The target is the nucleoplasmin-like domain-containing protein from Stentor coeruleus.

Target sequence: MFWGQAIEQGTTVNLSAFSNKGDIVHLSHINLQDTSSEGKTTVFITSEGKKFPLASLSKTMSQADFDLYLQTQSNVVFSVQGKGKAYLLGYFPPNHK

Starting minibinder: SMSSEEFLERFGDEVFAELLEVALALSQAGSSKSQIKSALKSILKRAGGENPEEDLEDFIAVGKEYLKENQDEDNEVVQAALKALKKLQ

Every structure and every effect on binding described here is a computational prediction, not a measurement.

The first mutant carries E18R, in helix 2 of the binder, and predicted affinity increases. The glutamate has no lasting contact with the target, whereas the arginine forms a salt bridge with D65 on a target strand. Replacing a negative charge with a long, positive side chain near that aspartate probably accounts for the gain. E18R is carried forward.

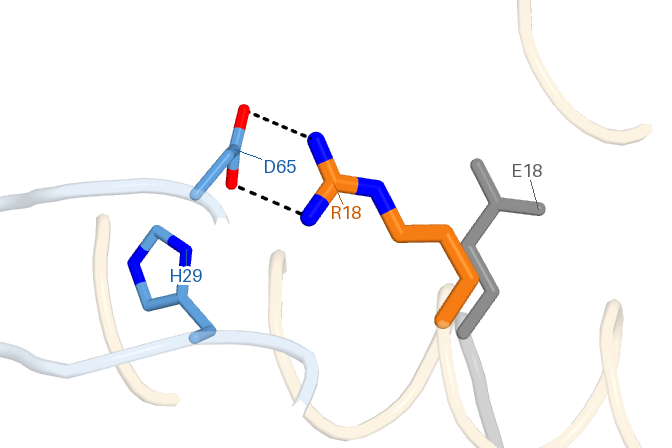
E18R is shown with the old side chain in gray, the new one in orange, and target residues H29 and D65 in blue. These views use one predicted model apiece and draw its polar contacts as dashes; a bond that most other predictions lack is treated as absent in the text.

Combining E14M in helix 2 with Y66E in helix 4 leaves predicted binding about the same. Methionine rests on the target's Y91 just as glutamate does. The binder's Y66 lies against target F2 and hydrogen-bonds to its backbone, while E66 only grazes target M1. A new hydrogen bond from binder Q28 to target Y87 may offset that loss, as may the methionine. Neither swap is kept.

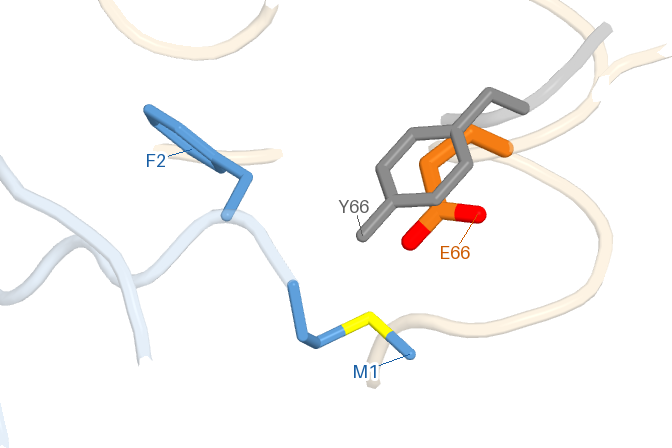
Y66E is shown beside target residues M1 and F2.

With A29R in helix 2, the design ranks lower than the best design so far. The alanine sits at the fringe of the target's T35, S62 and Q63, and the arginine settles against Q63. Meanwhile, binder A25 loses its contact with target N31, which suggests that the larger side chain disturbs the fit of the preceding helical turn.

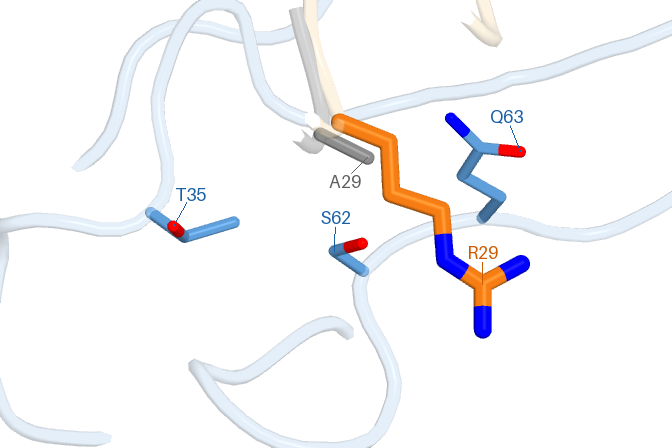
A29R appears with T35, S62 and Q63 of the target.

The next mutant pairs Q28N in helix 2 with Q71A in the loop after helix 4, and predicted binding is weaker. Asparagine, a methylene shorter than glutamine, still touches target Q33 but gives up the hydrogen bond to N31 and the packing against Y87. Alanine cannot make Q71's hydrogen bond to the backbone of target F2. Either loss could be responsible, and both glutamines stay.

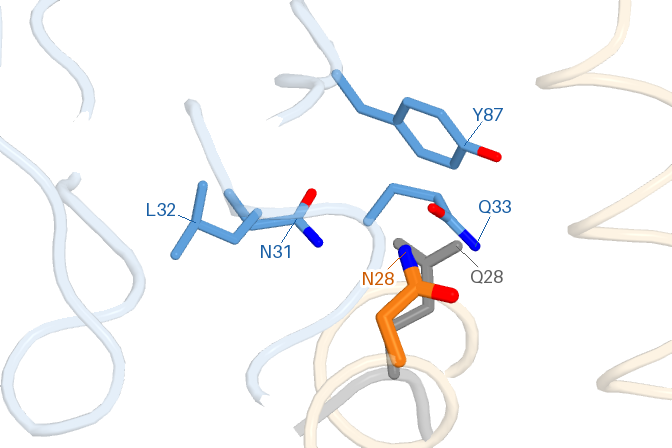
Q28N is drawn with target residues N31, L32, Q33 and Y87.

When E21Q and L24R are made together in helix 2, predicted affinity decreases sharply. In the best design so far, E21 hydrogen-bonds to target S28 and leans on L89, while L24 covers the target's Y87 and L89. The mutant cannot be placed reliably on the target, so there are no new contacts to read. Putting a charge on that hydrophobic patch is a plausible cause, though the swaps are not separated.

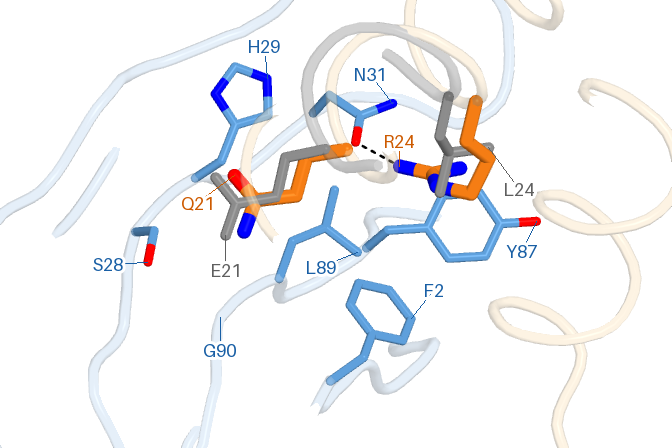
E21Q and L24R are shown among target residues including S28, Y87 and L89.

A29Q, in helix 2, ranks lower. Where alanine hardly reaches the target, glutamine hydrogen-bonds to the target's S62 and the backbone of its L32, so the contacts alone do not explain the drop. Since arginine also does worse here, the site may favor a small residue, with new contacts failing to repay the cost of ordering and desolvating a long polar side chain.

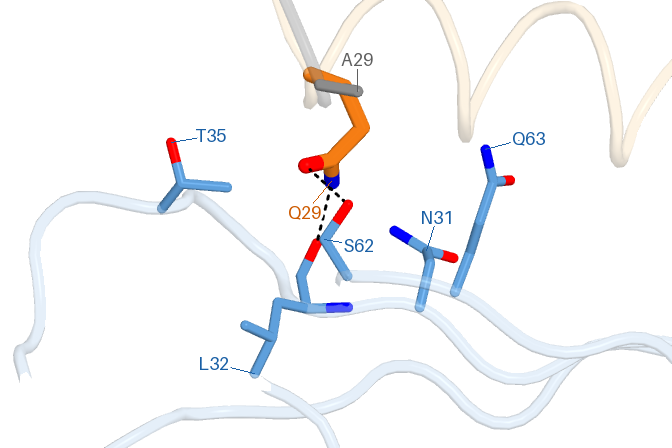
A29Q is shown with the target's N31, L32, T35, S62 and Q63.

A mutant with E21L in helix 2 and N75Q in the loop before helix 5 has much weaker predicted binding. Leucine lies against target H29 and L89 but cannot hydrogen-bond to S28, and the longer glutamine loses N75's bond to the backbone of target G4. The changes spread, with binder R18, A25 and Q71 losing their interactions with target D65, N31 and F2, respectively. Binder D74 now meets target Q5 and the A6 backbone, hinting at a rearranged loop. The decline cannot be assigned to either swap alone.

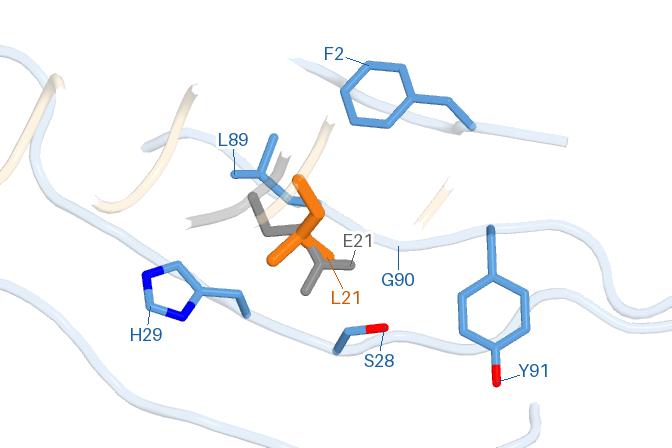
E21L appears among target residues including S28, H29 and L89.

R18K in helix 2 and E76W in helix 5 together rank far lower. No dependable binding arrangement emerges, leaving only the old contacts as a guide. R18 pairs with target D65, and E76 fits against the target's A6, K85 and Y87, with a salt bridge to K85 and a hydrogen bond to Y87. Lysine preserves a charge whereas tryptophan removes one and adds bulk, making E76W the likelier cause.

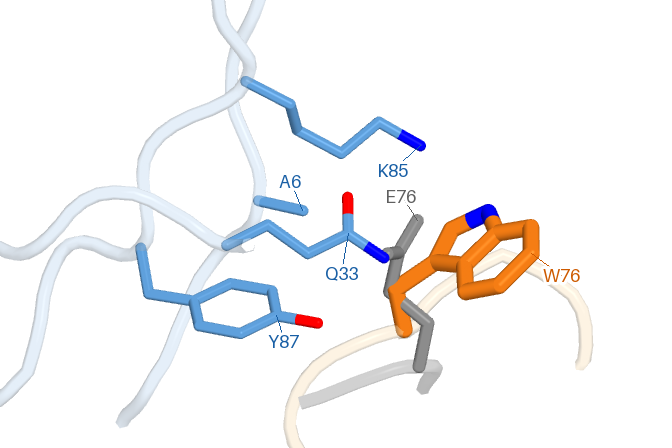
E76W is drawn with target residues A6, Q33, K85 and Y87.

With L8I in helix 1 and D13E in helix 2, predicted binding is stronger. Neither residue at position 8 holds a contact with the target. At position 13, aspartate only brushes target M1 and P94, while glutamate hydrogen-bonds to the M1 backbone and rests against P94. The extra reach is the apparent explanation, although I8 could contribute from within the binder. Both swaps join E18R in the best design so far.

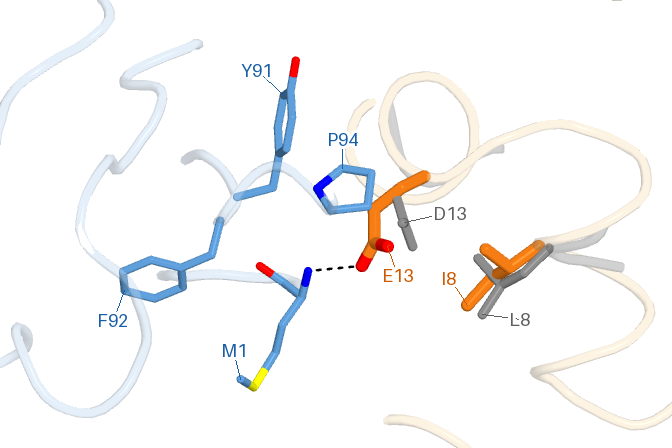
D13E and L8I are shown with target residues M1, Y91, F92 and P94.

Y66L in helix 4, together with V77A in helix 5, brings a large decrease in predicted affinity. Leucine retains neither the tyrosine's packing nor its hydrogen bond at target F2. Alanine still touches the target's G4, Q5 and Y87 but falls short of F2 and A6, which valine reaches, and binder E76 comes away from Y87. Thinning the packing around both target aromatics at once is probably too costly, and the pair is dropped.

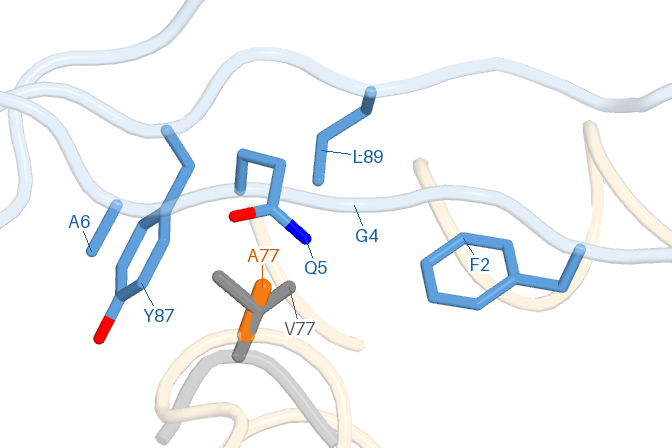
V77A appears with the target's F2, G4, Q5, A6, Y87 and L89.

The helix 2 swap Q28M gives weaker predicted binding. Methionine preserves the packing against target Q33 and Y87 but loses the hydrogen bond to N31, and a new bond from the binder's A25 backbone to target Q63 does not make up the difference. Asparagine also loses the N31 bond, so this position seems to need both glutamine's length and its amide.

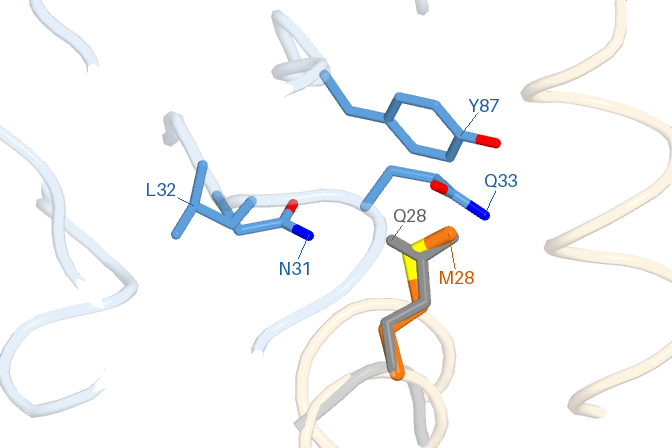
Q28M is shown beside N31, L32, Q33 and Y87 of the target.

E14D and E21W, both in helix 2, rank about level with the best design so far and are not kept. Aspartate maintains the contact with target Y91. Tryptophan trades the hydrogen bond to target S28 for packing across S28, H29 and L89, and binder R18 loses its salt bridge. The broad ring may compensate for those polar interactions. Glutamate is evidently replaceable here, which shifts suspicion toward L24R and N75Q in the earlier pairs.

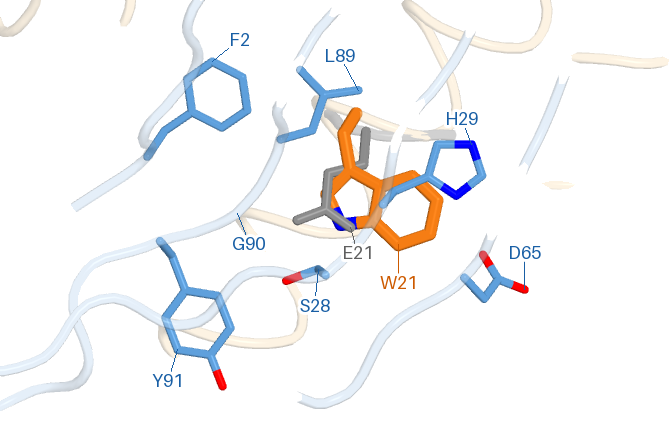
E21W is drawn among target residues including S28, H29, D65 and L89.

After Q71L, in the loop following helix 4, predicted affinity is essentially unchanged. The hydrogen bond to the target's F2 backbone gives way to nonpolar contact with M1 and F2. Elsewhere, binder E21 gains contact with target H29, and binder V77 loses it with F2. This looks like an even exchange, and Q71 stays.

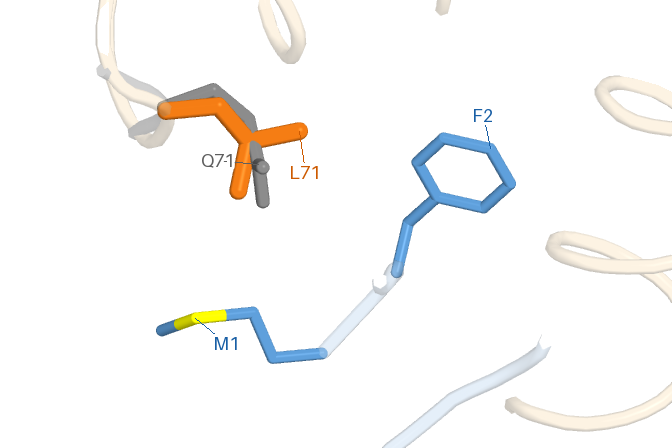
Q71L is shown next to target residues M1 and F2.

Making E14A in helix 2 along with the loop swap N70A has little effect on predicted binding. Alanine at 14 still meets target Y91, as glutamate, methionine and aspartate do, so that contact probably needs only the base of the side chain. N70 merely skims target M1, leaving little to lose when A70 makes no lasting contact. Neither swap is adopted.

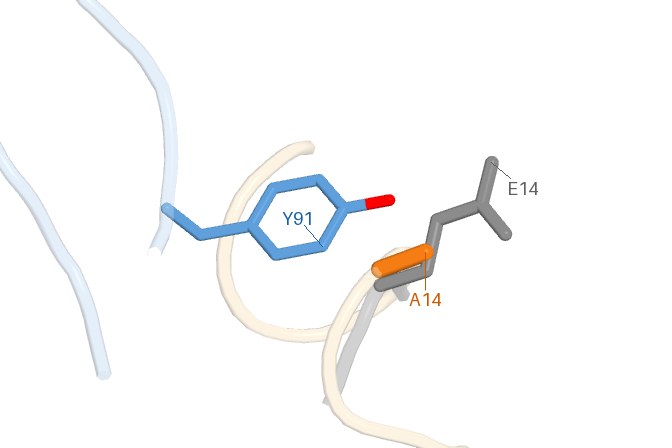
E14A appears beside the target's Y91.

Y66R, alone in helix 4, ranks lower. Arginine holds no contact with the target, so the tyrosine's packing and backbone hydrogen bond at target F2 disappear. Binder L67 picks up contact with F2, while binder E76 loses it with target A6. The ring seems useful, but its loss cannot be the whole story, because the mutant containing Y66E holds level. The opposite charge, or that mutant's accompanying E14M, may make the difference.

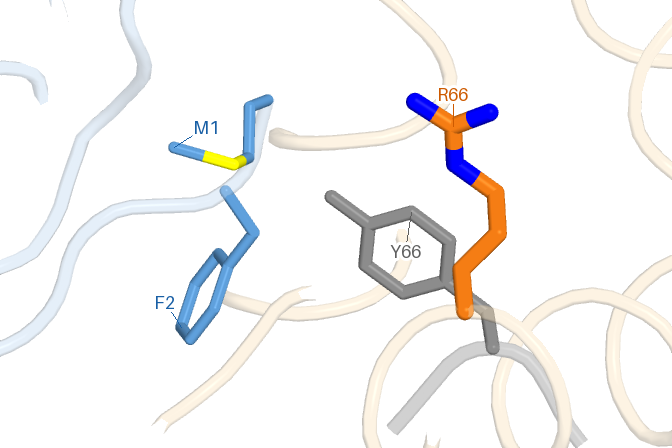
Y66R is drawn with M1 and F2 of the target.

For A25L in helix 2 combined with L67I in helix 4, predicted binding is far weaker. Alanine sits against target N31, and leucine extends onto H29 and L89 as well. Although binder E21 gains a hydrogen bond to H29, the binder's R18, Q28 and A80 part from target D65, Q33 and Y87, respectively. Position 67 loses only a glancing contact with target F2. The pattern suggests that leucine wedges the surfaces apart, though L67I may share the blame.

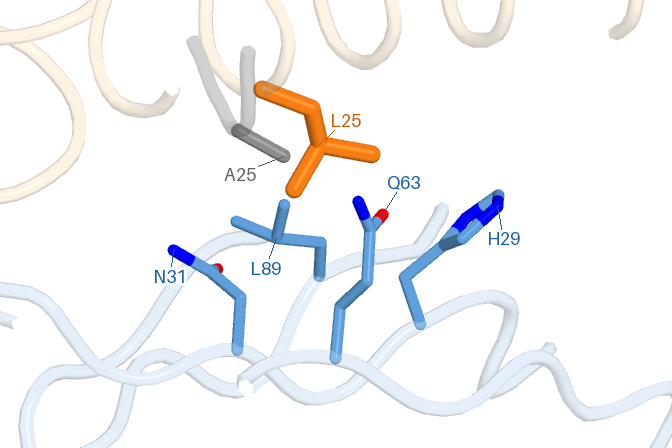
A25L is shown with target residues H29, N31, Q63 and L89.

With E76N in helix 5, predicted affinity decreases steeply. The shorter, neutral asparagine loses the salt bridge to target K85, the hydrogen bond to Y87 and the surrounding packing, retaining only a faint touch on Y87. Neighboring binder V77 also loses contact with target A6. This swap isolates the importance of E76, whose charge and reach probably both matter.

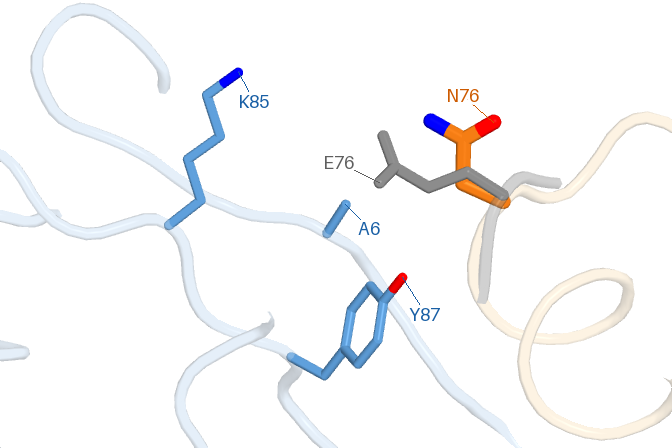
E76N appears alongside the target's A6, K85 and Y87.

L20F in helix 2 leaves the ranking about where it is. Both side chains lie against target F2, and added contacts from binder E21 to target H29 and from binder L67 to F2 bring no clear benefit. The site appears to accept either an aliphatic or an aromatic hydrophobe. Leucine is retained.

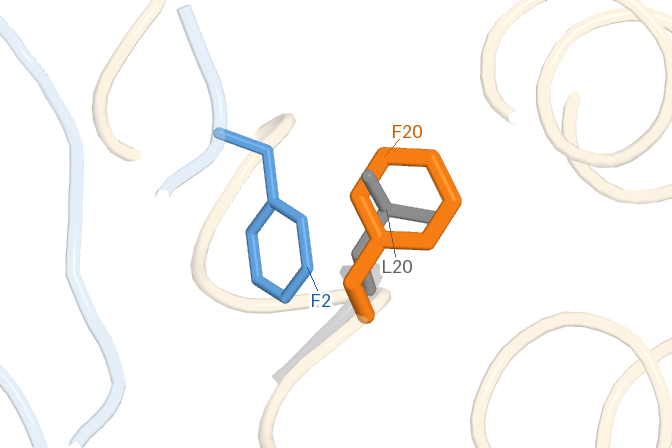
L20F is shown beside target residue F2.

The mutant carrying E5K in helix 1 and L26N in helix 2 ranks higher. Leucine scarcely meets target Q63, whereas asparagine hydrogen-bonds to it, and binder A25 now nestles against Q63 too. Pairing an amide with an amide plausibly improves this edge of the interface. Binder position 5 has no persistent target contact before or after, but its charge reversal could still contribute. Both swaps are kept.

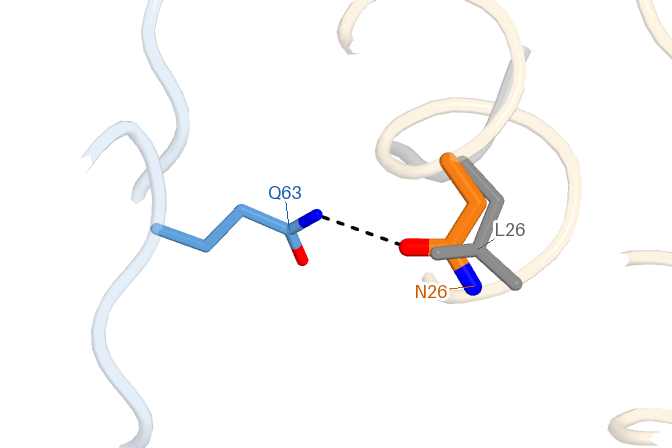
L26N is drawn with Q63 of the target.

The best design overall carries E5K, L8I, D13E, E18R and L26N. It ranks far higher than the starting design, and its interface is predicted with confidence.

Final sequence: SMSSKEFIERFGEEVFARLLEVALANSQAGSSKSQIKSALKSILKRAGGENPEEDLEDFIAVGKEYLKENQDEDNEVVQAALKALKKLQ

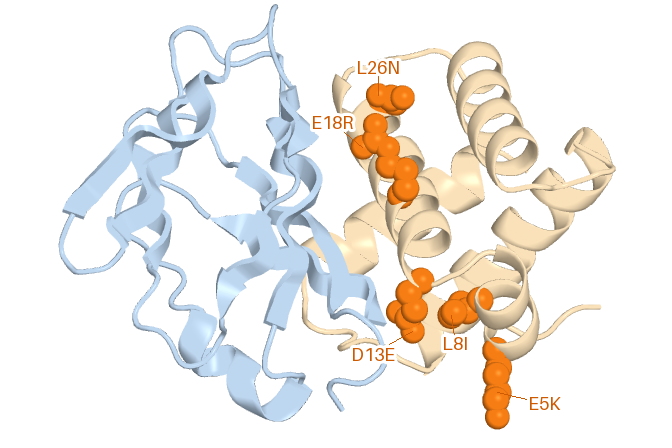
The whole final complex is shown with the target in pale blue, the binder in pale orange, and side chains that differ from the start as orange spheres.

The predictions favor a binder that covers the target's F2, Y87 and L89 with hydrophobic side chains and surrounds them with polar groups of suitable length. On the binder, the cover comes from leucine or phenylalanine at 20, leucine at 24, tyrosine at 66 and valine at 77. The clearest polar preferences are glutamate at 76 for target K85 and Y87, glutamine at 28 for target N31, and arginine at 18 for target D65. Glutamate at 13, asparagine at 26 and asparagine at 75, which bond to the target's M1, Q63 and G4, also look favorable, though the evidence comes from paired swaps.

Binder position 14 tolerates varied side chains, and 21 and 71 can apparently trade a hydrogen bond for enough packing. Positions 25 and 29 are best left as alanine, since larger residues there add contacts yet appear only in mutants that rank lower. The predictions also argue against shortening and neutralizing E76, putting arginine at 66 and, less directly, placing a charge at 24 or trimming 66 and 77 together.